# Substitutions in a nanobody modelled against a clostridial HicB-like antitoxin

A lone arginine, set beside a leucine in a helix near the end of the chain, distinguishes the site considered here, which also includes acidic residues and a short strand. The target is a HicB-like antitoxin domain-containing protein from Clostridia, and the binder is a nanobody of 120 residues. All structures and effects on binding described here come from computation, with no experiment behind them.

Target sequence: MYKENYDFPAIIINHSSDDYEIRIYDFKEVTVYDDNLDDCYSAIQEALEGEIYKYICLNKEIPKATSIEEISLDYNQTVFNIKINTEEAIKKSKRLGVIVPKEL

Starting nanobody: QVQLVESGGGMVQPGGSLRLSCAASGFIVRKSMMSWVRRAPGKGPEWVSTIWKGSSRADYADSVKGRFTISRDNAKNTLYLQMNSLKPEDTALYYCAKIDYIGDGAERYWGQGTQVTVSS

Folding the sequences together gives this model.
């Protein structure tokens, strides 16, 4: 059974002026880069939605979210919870034609 | 206005390599979800590969995984498909595609395609 909503900590890394990275703490390979922070937010939302969709299609258990209070941040980092609605993630990923691999 | 122009196709022997290019204008390739799709003679479209916004992730069809590599050059606003170990089954018209969210749907933009022919 999958939850209606998920929250995951996402780390914003400000490498330099106009050089942003957002990484999902609990999903090793879900990270995006952009020179505009709002675009970076949009990209990471889409990437995480696609990843959640793949887990659901493969009937895999979604990782437990780490609490923000447990995450150590460097001087150039901040953290926020990114919210994923399961129904919307499935709907958007299907419309994009996200291909589900045989394994994650 | 979104424009996509594919190039780099041609005729090669089995085992050969080609690199396809997709020159894009009217949008920024790095900030878009981009795909390669191919259509073999008499067949419907087959998804080949996708590169996600922000560039850290790419997905491949099982039939091409390990042989094809999708990439982009942000300075040239150009998407690439490096095709190695080509097989006769890879013969197709290859299209570059841009995918946008529009409201609660998605819109796909295509180029004219570039022909790849793999035969002895």
């Amino acid at each position: 059974m999958y939850k209606e909503n998920y929250d995951f900590p996402a780390i914003i890394i400000n490498h330099s002026s106009d050089d942003y990275e957002i990484r999902i703490y609990d999903f090793k390979e879900v990270t995006v880069y952009d020179d505009n922070l709002d675009d970076c937010y949009s990209a990471i939302q889409e990437a995480l939605e696609g990843e959640i969709y793949k887990y659901i299609c493969l009937n895999k258990e979604i990782p437990k979210a780490t609490s923000i209070e447990e995450i150590s941040l460097d001087y150039n980092q901040t953290v926020f919870n990114i919210k994923i609605n399961t129904e919307e993630a499935i709907k958007k990923s299907k419309r994009l034609g996200v291909i589900v691999p045989k394994e994650l | 206005q979104v424009q996509l122009v594919e190039s780099g196709g041609g005729m090669v022997q089995p085992g050969g390599s080609l690199r396809l290019s997709c020159a894009a204008s009217g949008f920024i390739v790095r900030k878009s979800m981009m795909s390669w799709v191919r259509r073999a003679p008499g067949k419907g479209p087959e998804w080949v590969s996708t590169i996600w916004k922000g560039s850290s992730r790419a997905d491949y069809a099982d039939s091409v995984k390990g042989r094809f590599t999708i990439s982009r050059d942000n300075a040239k606003n150009t998407l690439y498909l490096q095709m190695n170990s080509l097989k006769p089954e890879d013969t197709a018209l290859y299209y570059c595609a841009k995918i946008d969210y529009i409201g609660d749907g998605a819109e796909r933009y295509w180029g004219q395609g570039t022909q790849v022919t793999v035969s002895s």

Residues are numbered sequentially along each chain, without an antibody numbering scheme. Each design is made from, and compared with, the best sequence so far, called the template.

(1) R30N+K31Y, in CDR1, is predicted to impair binding. The pair replaces two positive side chains with a neutral amide and an aromatic ring. Neither this design nor the starting nanobody can be placed reliably on the target, so contacts offer no explanation. The starting sequence remains the template.

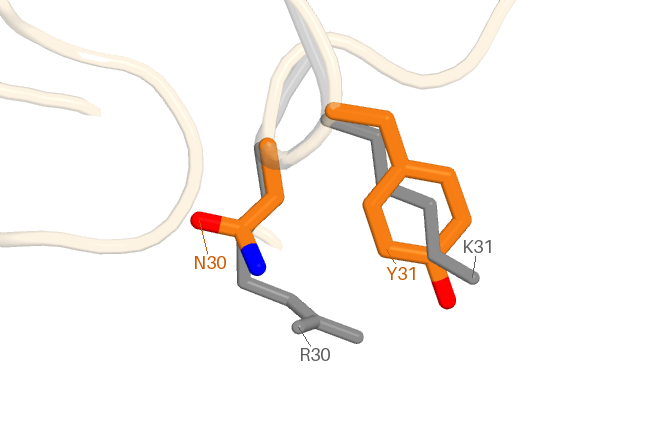
R30N+K31Y with the old binder laid onto the new pose, old side chains in gray and new ones in orange; target residues, blue in the close-ups, are too distant to appear here. The close-ups each come from a single predicted structure, whose polar contacts are dashed; the description keeps to bonds found in a majority of the models.

(2) Y101L, in CDR3, is predicted to improve binding greatly. The nanobody now takes a well-defined position, with Leu101 lying against the target's Lys92, Arg95 and Leu96. Lysine and arginine carry their charges on long hydrocarbon stems, which can form a nonpolar patch with a neighbouring leucine. That patch probably accommodates leucine more easily than the larger, stiffer tyrosine. This design becomes the template.

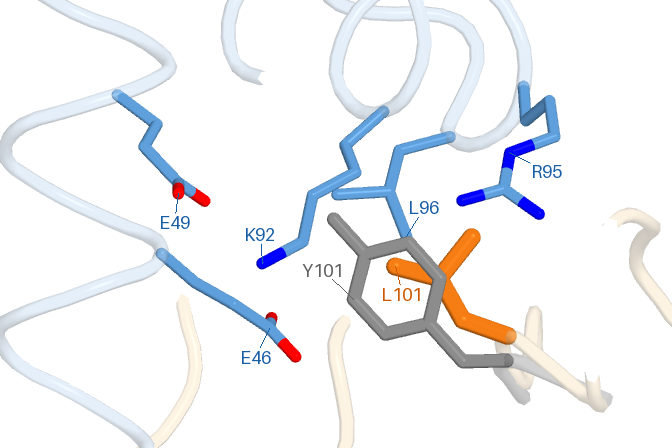
Y101L with target residues Glu46, Glu49, Lys92, Arg95 and Leu96.

(3) L101F+A106R, both in CDR3, is predicted to impair binding severely. In the template, Leu101 covers the nonpolar patch and Ala106 rests on target Arg95; afterwards, no dependable placement is found. Phenylalanine may be too bulky, and the new arginine may repel the target's own, but their effects cannot be separated. Neither is kept.

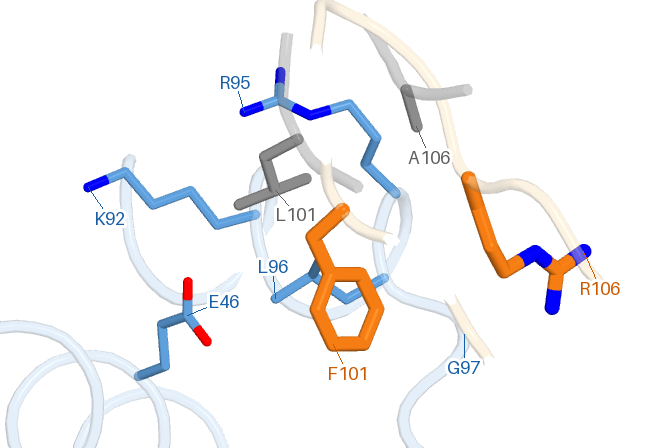
L101F+A106R beside the target's Glu46, Lys92, Arg95, Leu96 and Gly97.

(4) The isomeric substitution L101I is predicted to impair binding. Isoleucine retains the contact with target Leu96 but gives up Lys92 and Arg95, and the backbones of binder Gly103 and Gly105 lose their hydrogen bonds to target Arg95. Since hydrophobicity hardly changes, shape is the likely cause: branching next to the backbone may shift the loop. Leu101 stays.

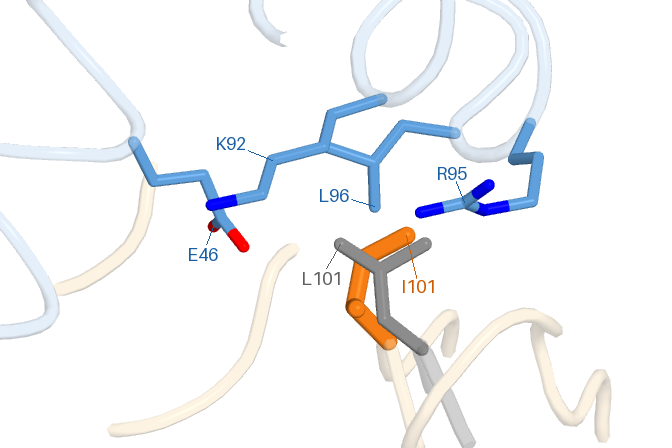
L101I with Glu46, Lys92, Arg95 and Leu96 of the target.

(5) R108I, near the end of CDR3, is predicted to impair binding sharply. Binder Arg108 donates a hydrogen bond to the backbone of target Arg95, which a short, nonpolar isoleucine side chain cannot do. The position of the whole nanobody becomes uncertain, suggesting that the arginine helps to anchor the loop. The template is unchanged.

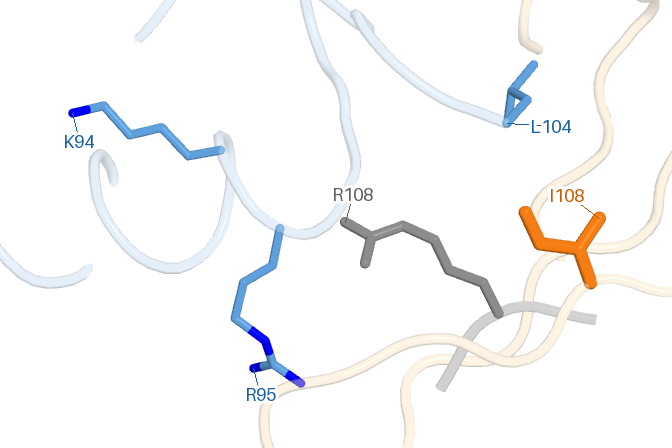
R108I with target residues Lys94, Arg95 and Leu104.

(6) W52L+G105S, spanning CDR2 and CDR3, is predicted to impair binding. The broad ring of binder Trp52 covers the target's Glu46, Ala47, Gly50 and Val98, whereas leucine reaches only Ala47. Binder Ser105 merely grazes target Arg95, to which the glycine backbone was hydrogen-bonded. Elsewhere, binder Lys53 gains packing and a hydrogen bond with target Ser42, while binder Ser55 loses its bond to the backbone of target Thr31. Either substitution could be responsible, and both are dropped.

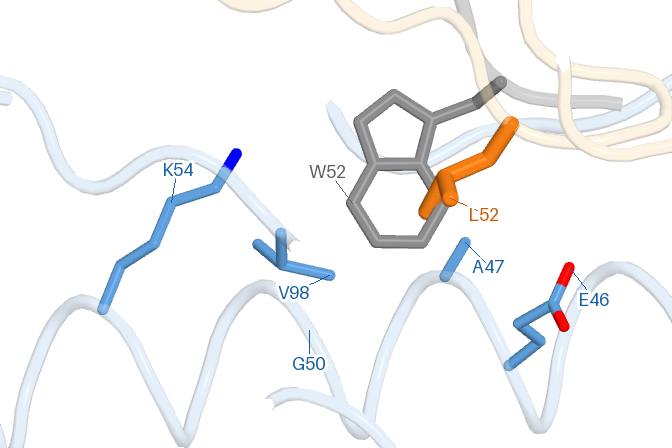
W52L with the target's Glu46, Ala47, Gly50, Lys54 and Val98.

(7) The CDR3 substitution R108W is predicted to impair binding. The hydrogen bond to the backbone of target Arg95 gives way to faint contact with that residue and its neighbour Leu96. Tryptophan costs less than isoleucine does here, but its bulk apparently cannot replace a hydrogen-bond donor on a long, flexible chain. Arg108 is retained.

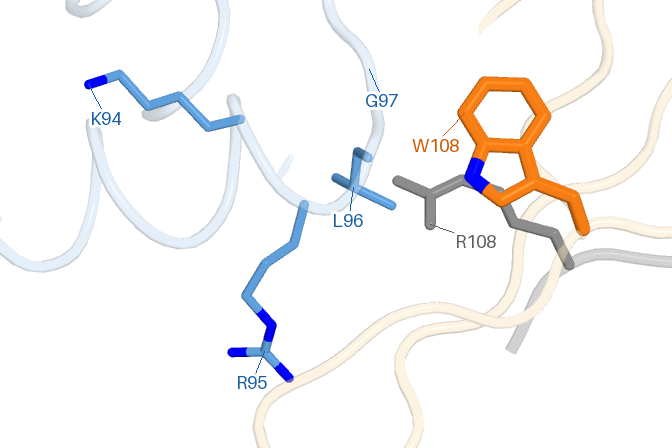
R108W alongside target Lys94, Arg95, Leu96 and Gly97.

(8) R30P, in CDR1, is predicted to leave binding essentially unchanged. Binder Arg30 forms salt bridges with target Asp34 and Asp35, while proline makes no lasting contact. A hydrogen bond appears between binder Lys53 and target Ser42, and that between binder Ser55 and target Thr31 disappears. The salt bridges may be worth little, as is common where water competes for the charges, or their loss may be offset. The template keeps Arg30.

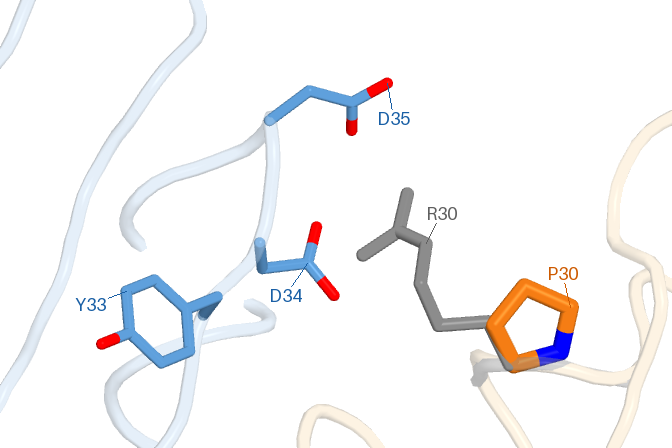
R30P with target residues Tyr33, Asp34 and Asp35.

(9) In CDR2, R57L is predicted to improve binding. Binder Arg57 pairs with target Glu51 but also lies close to the positive charge of target Lys54. Leucine only brushes the target's Glu29, Ala47 and Glu51, so new packing is an unlikely explanation. More plausibly, relief from repulsion outweighs the lost salt bridge. Leu57 enters the template.

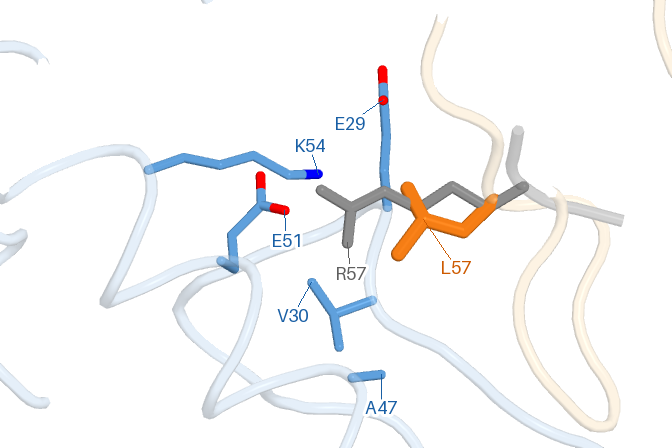
R57L with the target's Glu29, Val30, Ala47, Glu51 and Lys54.

(10) The CDR2 pair K53R+S56P is predicted to improve binding. Like the lysine, binder Arg53 contacts target Ala43 and forms a salt bridge with target Glu46, but it adds hydrogen bonds to the side chain and backbone of target Ser42. Binder Pro56 settles against target Thr31 and Tyr33, where serine had no consistent partner, and binder Ser55 now meets target Val32. Arginine's extra donors and proline's rigid, nonpolar ring could each contribute. The two are carried forward together.

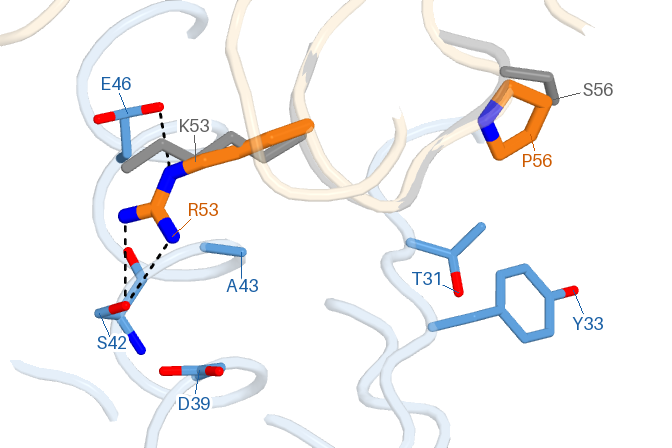
K53R+S56P with target Thr31, Tyr33, Asp39, Ser42, Ala43 and Glu46.

(11) G103R, in CDR3, is predicted to impair binding. The glycine backbone hydrogen-bonds to target Arg95, which the replacement scarcely reaches. Binder Asp104 and Ala106 also lose their hold on that residue, and binder Leu101 parts from target Lys92. The loop may need glycine's conformational freedom, or may suffer from a positive charge near a basic helix. The template stands.

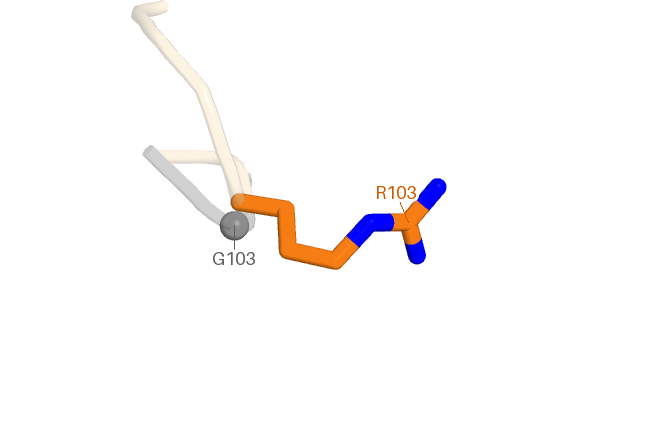
G103R, with no target residue near enough to be drawn.

(12) With I102T, also in CDR3, predicted binding stays about the same. Binder Ile102 has only marginal contact with target Arg95. Threonine gains a backbone hydrogen bond to it, but binder Asp104 loses one, and the exchange seems to be roughly even. The substitution is not adopted.

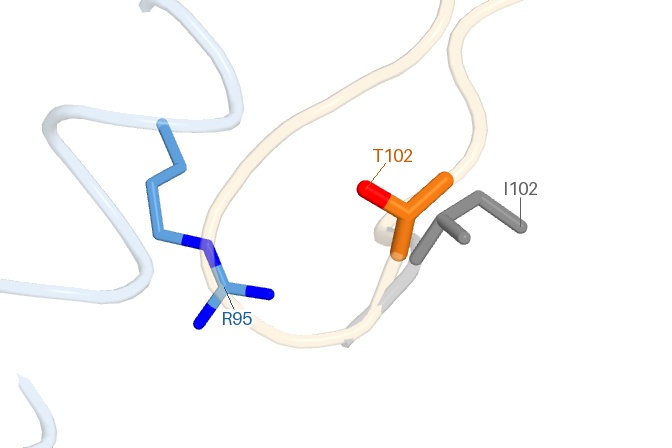
I102T next to target Arg95.

(13) G54L+D104W, in CDR2 and CDR3, is predicted to impair binding. Both positions keep their backbone hydrogen bonds, to target Tyr33 and Arg95 respectively. Binder Leu54 adds contacts with target Asp34, Asp39 and Ala43, and binder Asp59 comes against target Lys54. In CDR1, however, Lys31 loses its salt bridges to target Asp34 and Asp35, and Arg30 trades its bridge to Asp35 for a bond to the backbone of target Tyr33. Leucine may crowd this acidic patch, although tryptophan's share is unknown. Neither is retained.

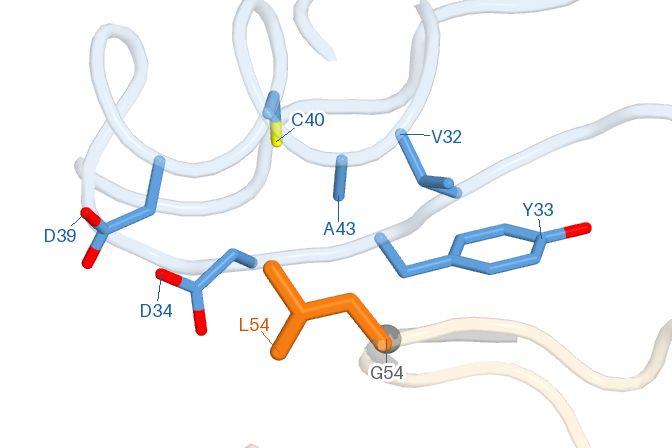
G54L with target Val32, Tyr33, Asp34, Asp39, Cys40 and Ala43.

(14) L101Y, which restores the starting residue, is predicted to impair binding strongly. Tyrosine still touches target Leu96, but leaves Lys92 and Arg95 to lie against target Glu46 and hydrogen-bond to it. Binder Gly103 and Gly105 lose their bonds to target Arg95, and binder Ile99 leaves target Leu96. New contacts from binder Leu57, Asp59 and Lys65 do not compensate. The ring appears to displace CDR3 from the helix, and the template keeps leucine.

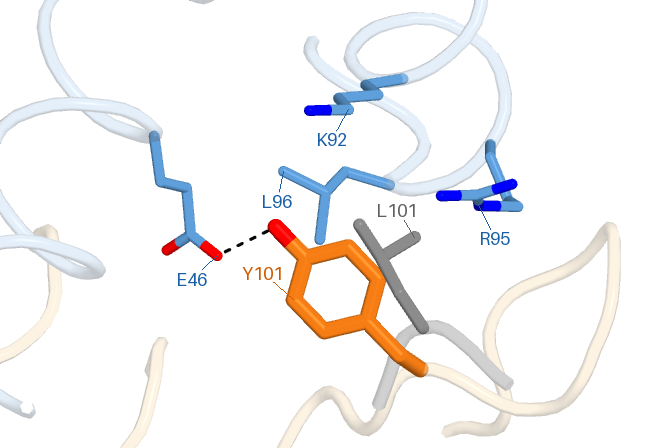
L101Y with the target's Glu46, Lys92, Arg95 and Leu96.

(15) S55W+D104Y, in CDR2 and CDR3, is predicted to impair binding greatly. Binder Ser55 hydrogen-bonds to the backbone of target Thr31 and fits against Val32 beside it, whereas tryptophan only skims target Tyr33. Binder Tyr104 preserves the backbone bond to target Arg95, and binder Leu57 gains packing against target Ala47. The contacts point to position 55, where a small polar residue seems to suit the strand, though that substitution is not tested alone. Both are set aside.

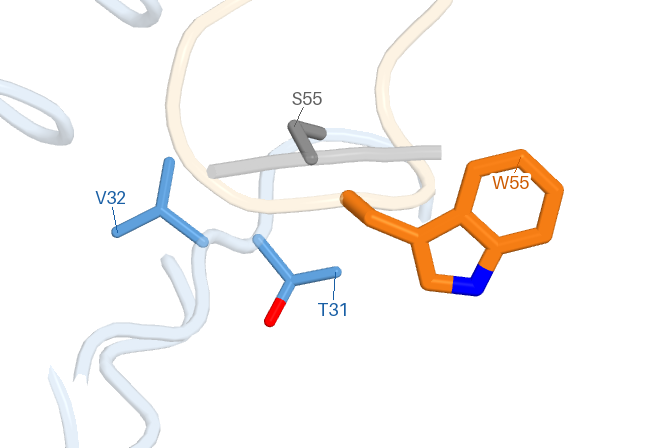
S55W beside target Thr31 and Val32.

(16) Within CDR3, D104E+R108M is predicted to impair binding. Glutamate conserves both the charge and the backbone bond to target Arg95. Methionine forfeits the hydrogen bond made by binder Arg108 and finds no stable contact, while binder Ala106 lifts off target Arg95. Designs 5 and 7 make removal of the arginine the likelier cause. The template is unaltered.

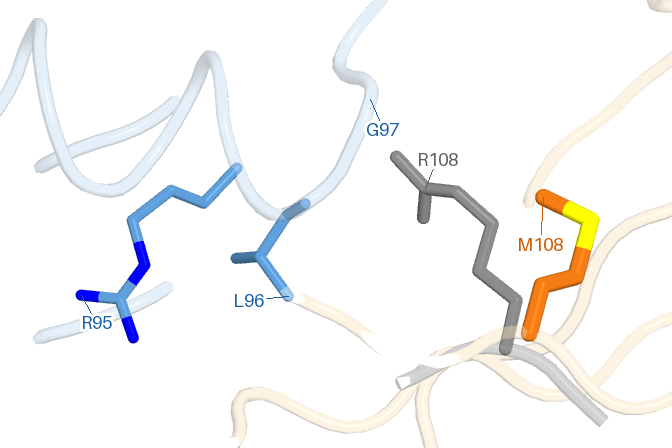
R108M with target residues Arg95, Leu96 and Gly97.

(17) G105W+A106W, at adjacent CDR3 positions, is predicted to impair binding severely. Binder Trp106 still lies against target Arg95, but Trp105 loses the glycine's backbone bond without gaining a lasting contact, and binder Leu101 no longer meets target Lys92. Two large rings probably distort a loop that otherwise fits closely around the target arginine. The small residues stay.

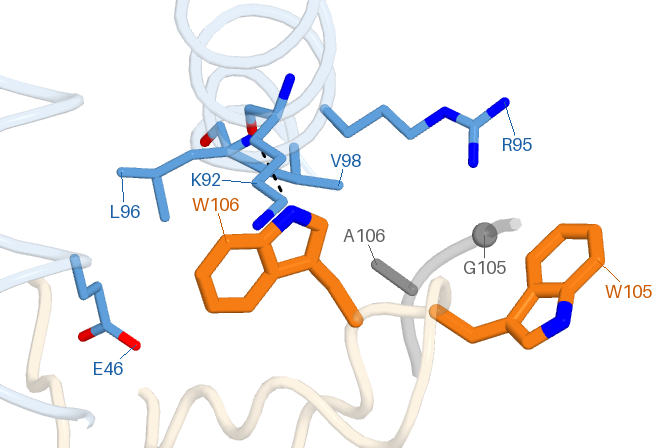
G105W+A106W with target Glu46, Lys92, Arg95, Leu96 and Val98.

(18) R53I, in CDR2, is predicted to impair binding sharply. An isoleucine side chain can supply neither the salt bridge to target Glu46 nor the hydrogen bonds to target Ser42, and the nanobody can no longer be positioned with confidence. This polar face of the helix seems to call for a long, positive side chain. Arg53 remains.

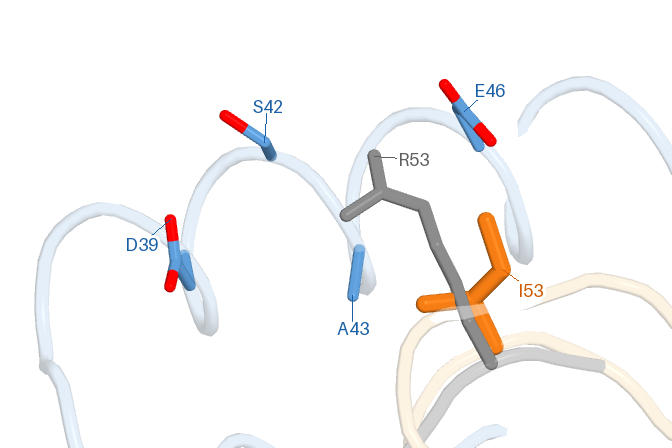
R53I with the target's Asp39, Ser42, Ala43 and Glu46.

(19) I102L, in CDR3, is predicted to make no appreciable difference to binding. Both isomers have only glancing contact with target Arg95. Together with the threonine of design 12, this suggests that the side chain at binder position 102 matters far less than that at 101. The template keeps isoleucine.

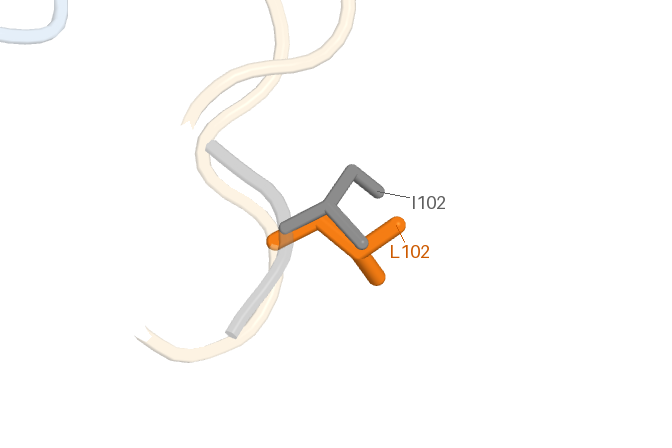
I102L, with no target residue close enough to be shown.

The best sequence overall is design 10, which carries K53R+S56P+R57L+Y101L. It has a confidently modelled interface and is predicted to bind far better than the starting nanobody.

Final nanobody: QVQLVESGGGMVQPGGSLRLSCAASGFIVRKSMMSWVRRAPGKGPEWVSTIWRGSPLADYADSVKGRFTISRDNAKNTLYLQMNSLKPEDTALYYCAKIDLIGDGAERYWGQGTQVTVSS

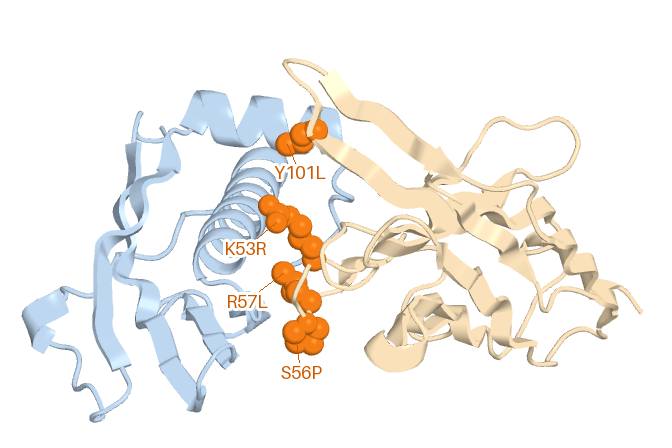
The whole final complex, with the target in pale blue, the binder in pale orange and the side chains that differ from the start as orange spheres.

Against this target, the predictions favor a CDR3 that fits closely around target Arg95 and Leu96. Binder position 101 is best served by leucine, ahead of isoleucine and far ahead of tyrosine. The binder's Gly103, Asp104 and Gly105 hold the target arginine through their backbones, Ala106 rests against it, and Arg108 bonds to its main chain. Keeping positions 103, 105 and 106 small appears safest, although the last two are changed only in double substitutions, and every design lacking Arg108 ranks lower.

In CDR2, the predictions favor a long, positive hydrogen-bond donor at position 53, facing target Ser42 and Glu46, and neutral leucine over arginine at 57, near target Lys54. Less directly, the double substitutions support a broad aromatic ring at 52 and a compact run of glycine, serine and proline at 54 to 56 along the target strand. In the framework, Trp47 and Asp62 contact the target's C-terminal loop but are untested, while binder positions 30 and 102 tolerate the single substitutions tried. The changes to avoid, on these predictions, are added bulk where the binder lies close against the target, positive charge that meets a target lysine or arginine side chain, and nonpolar replacements for the binder's Arg53 and Arg108.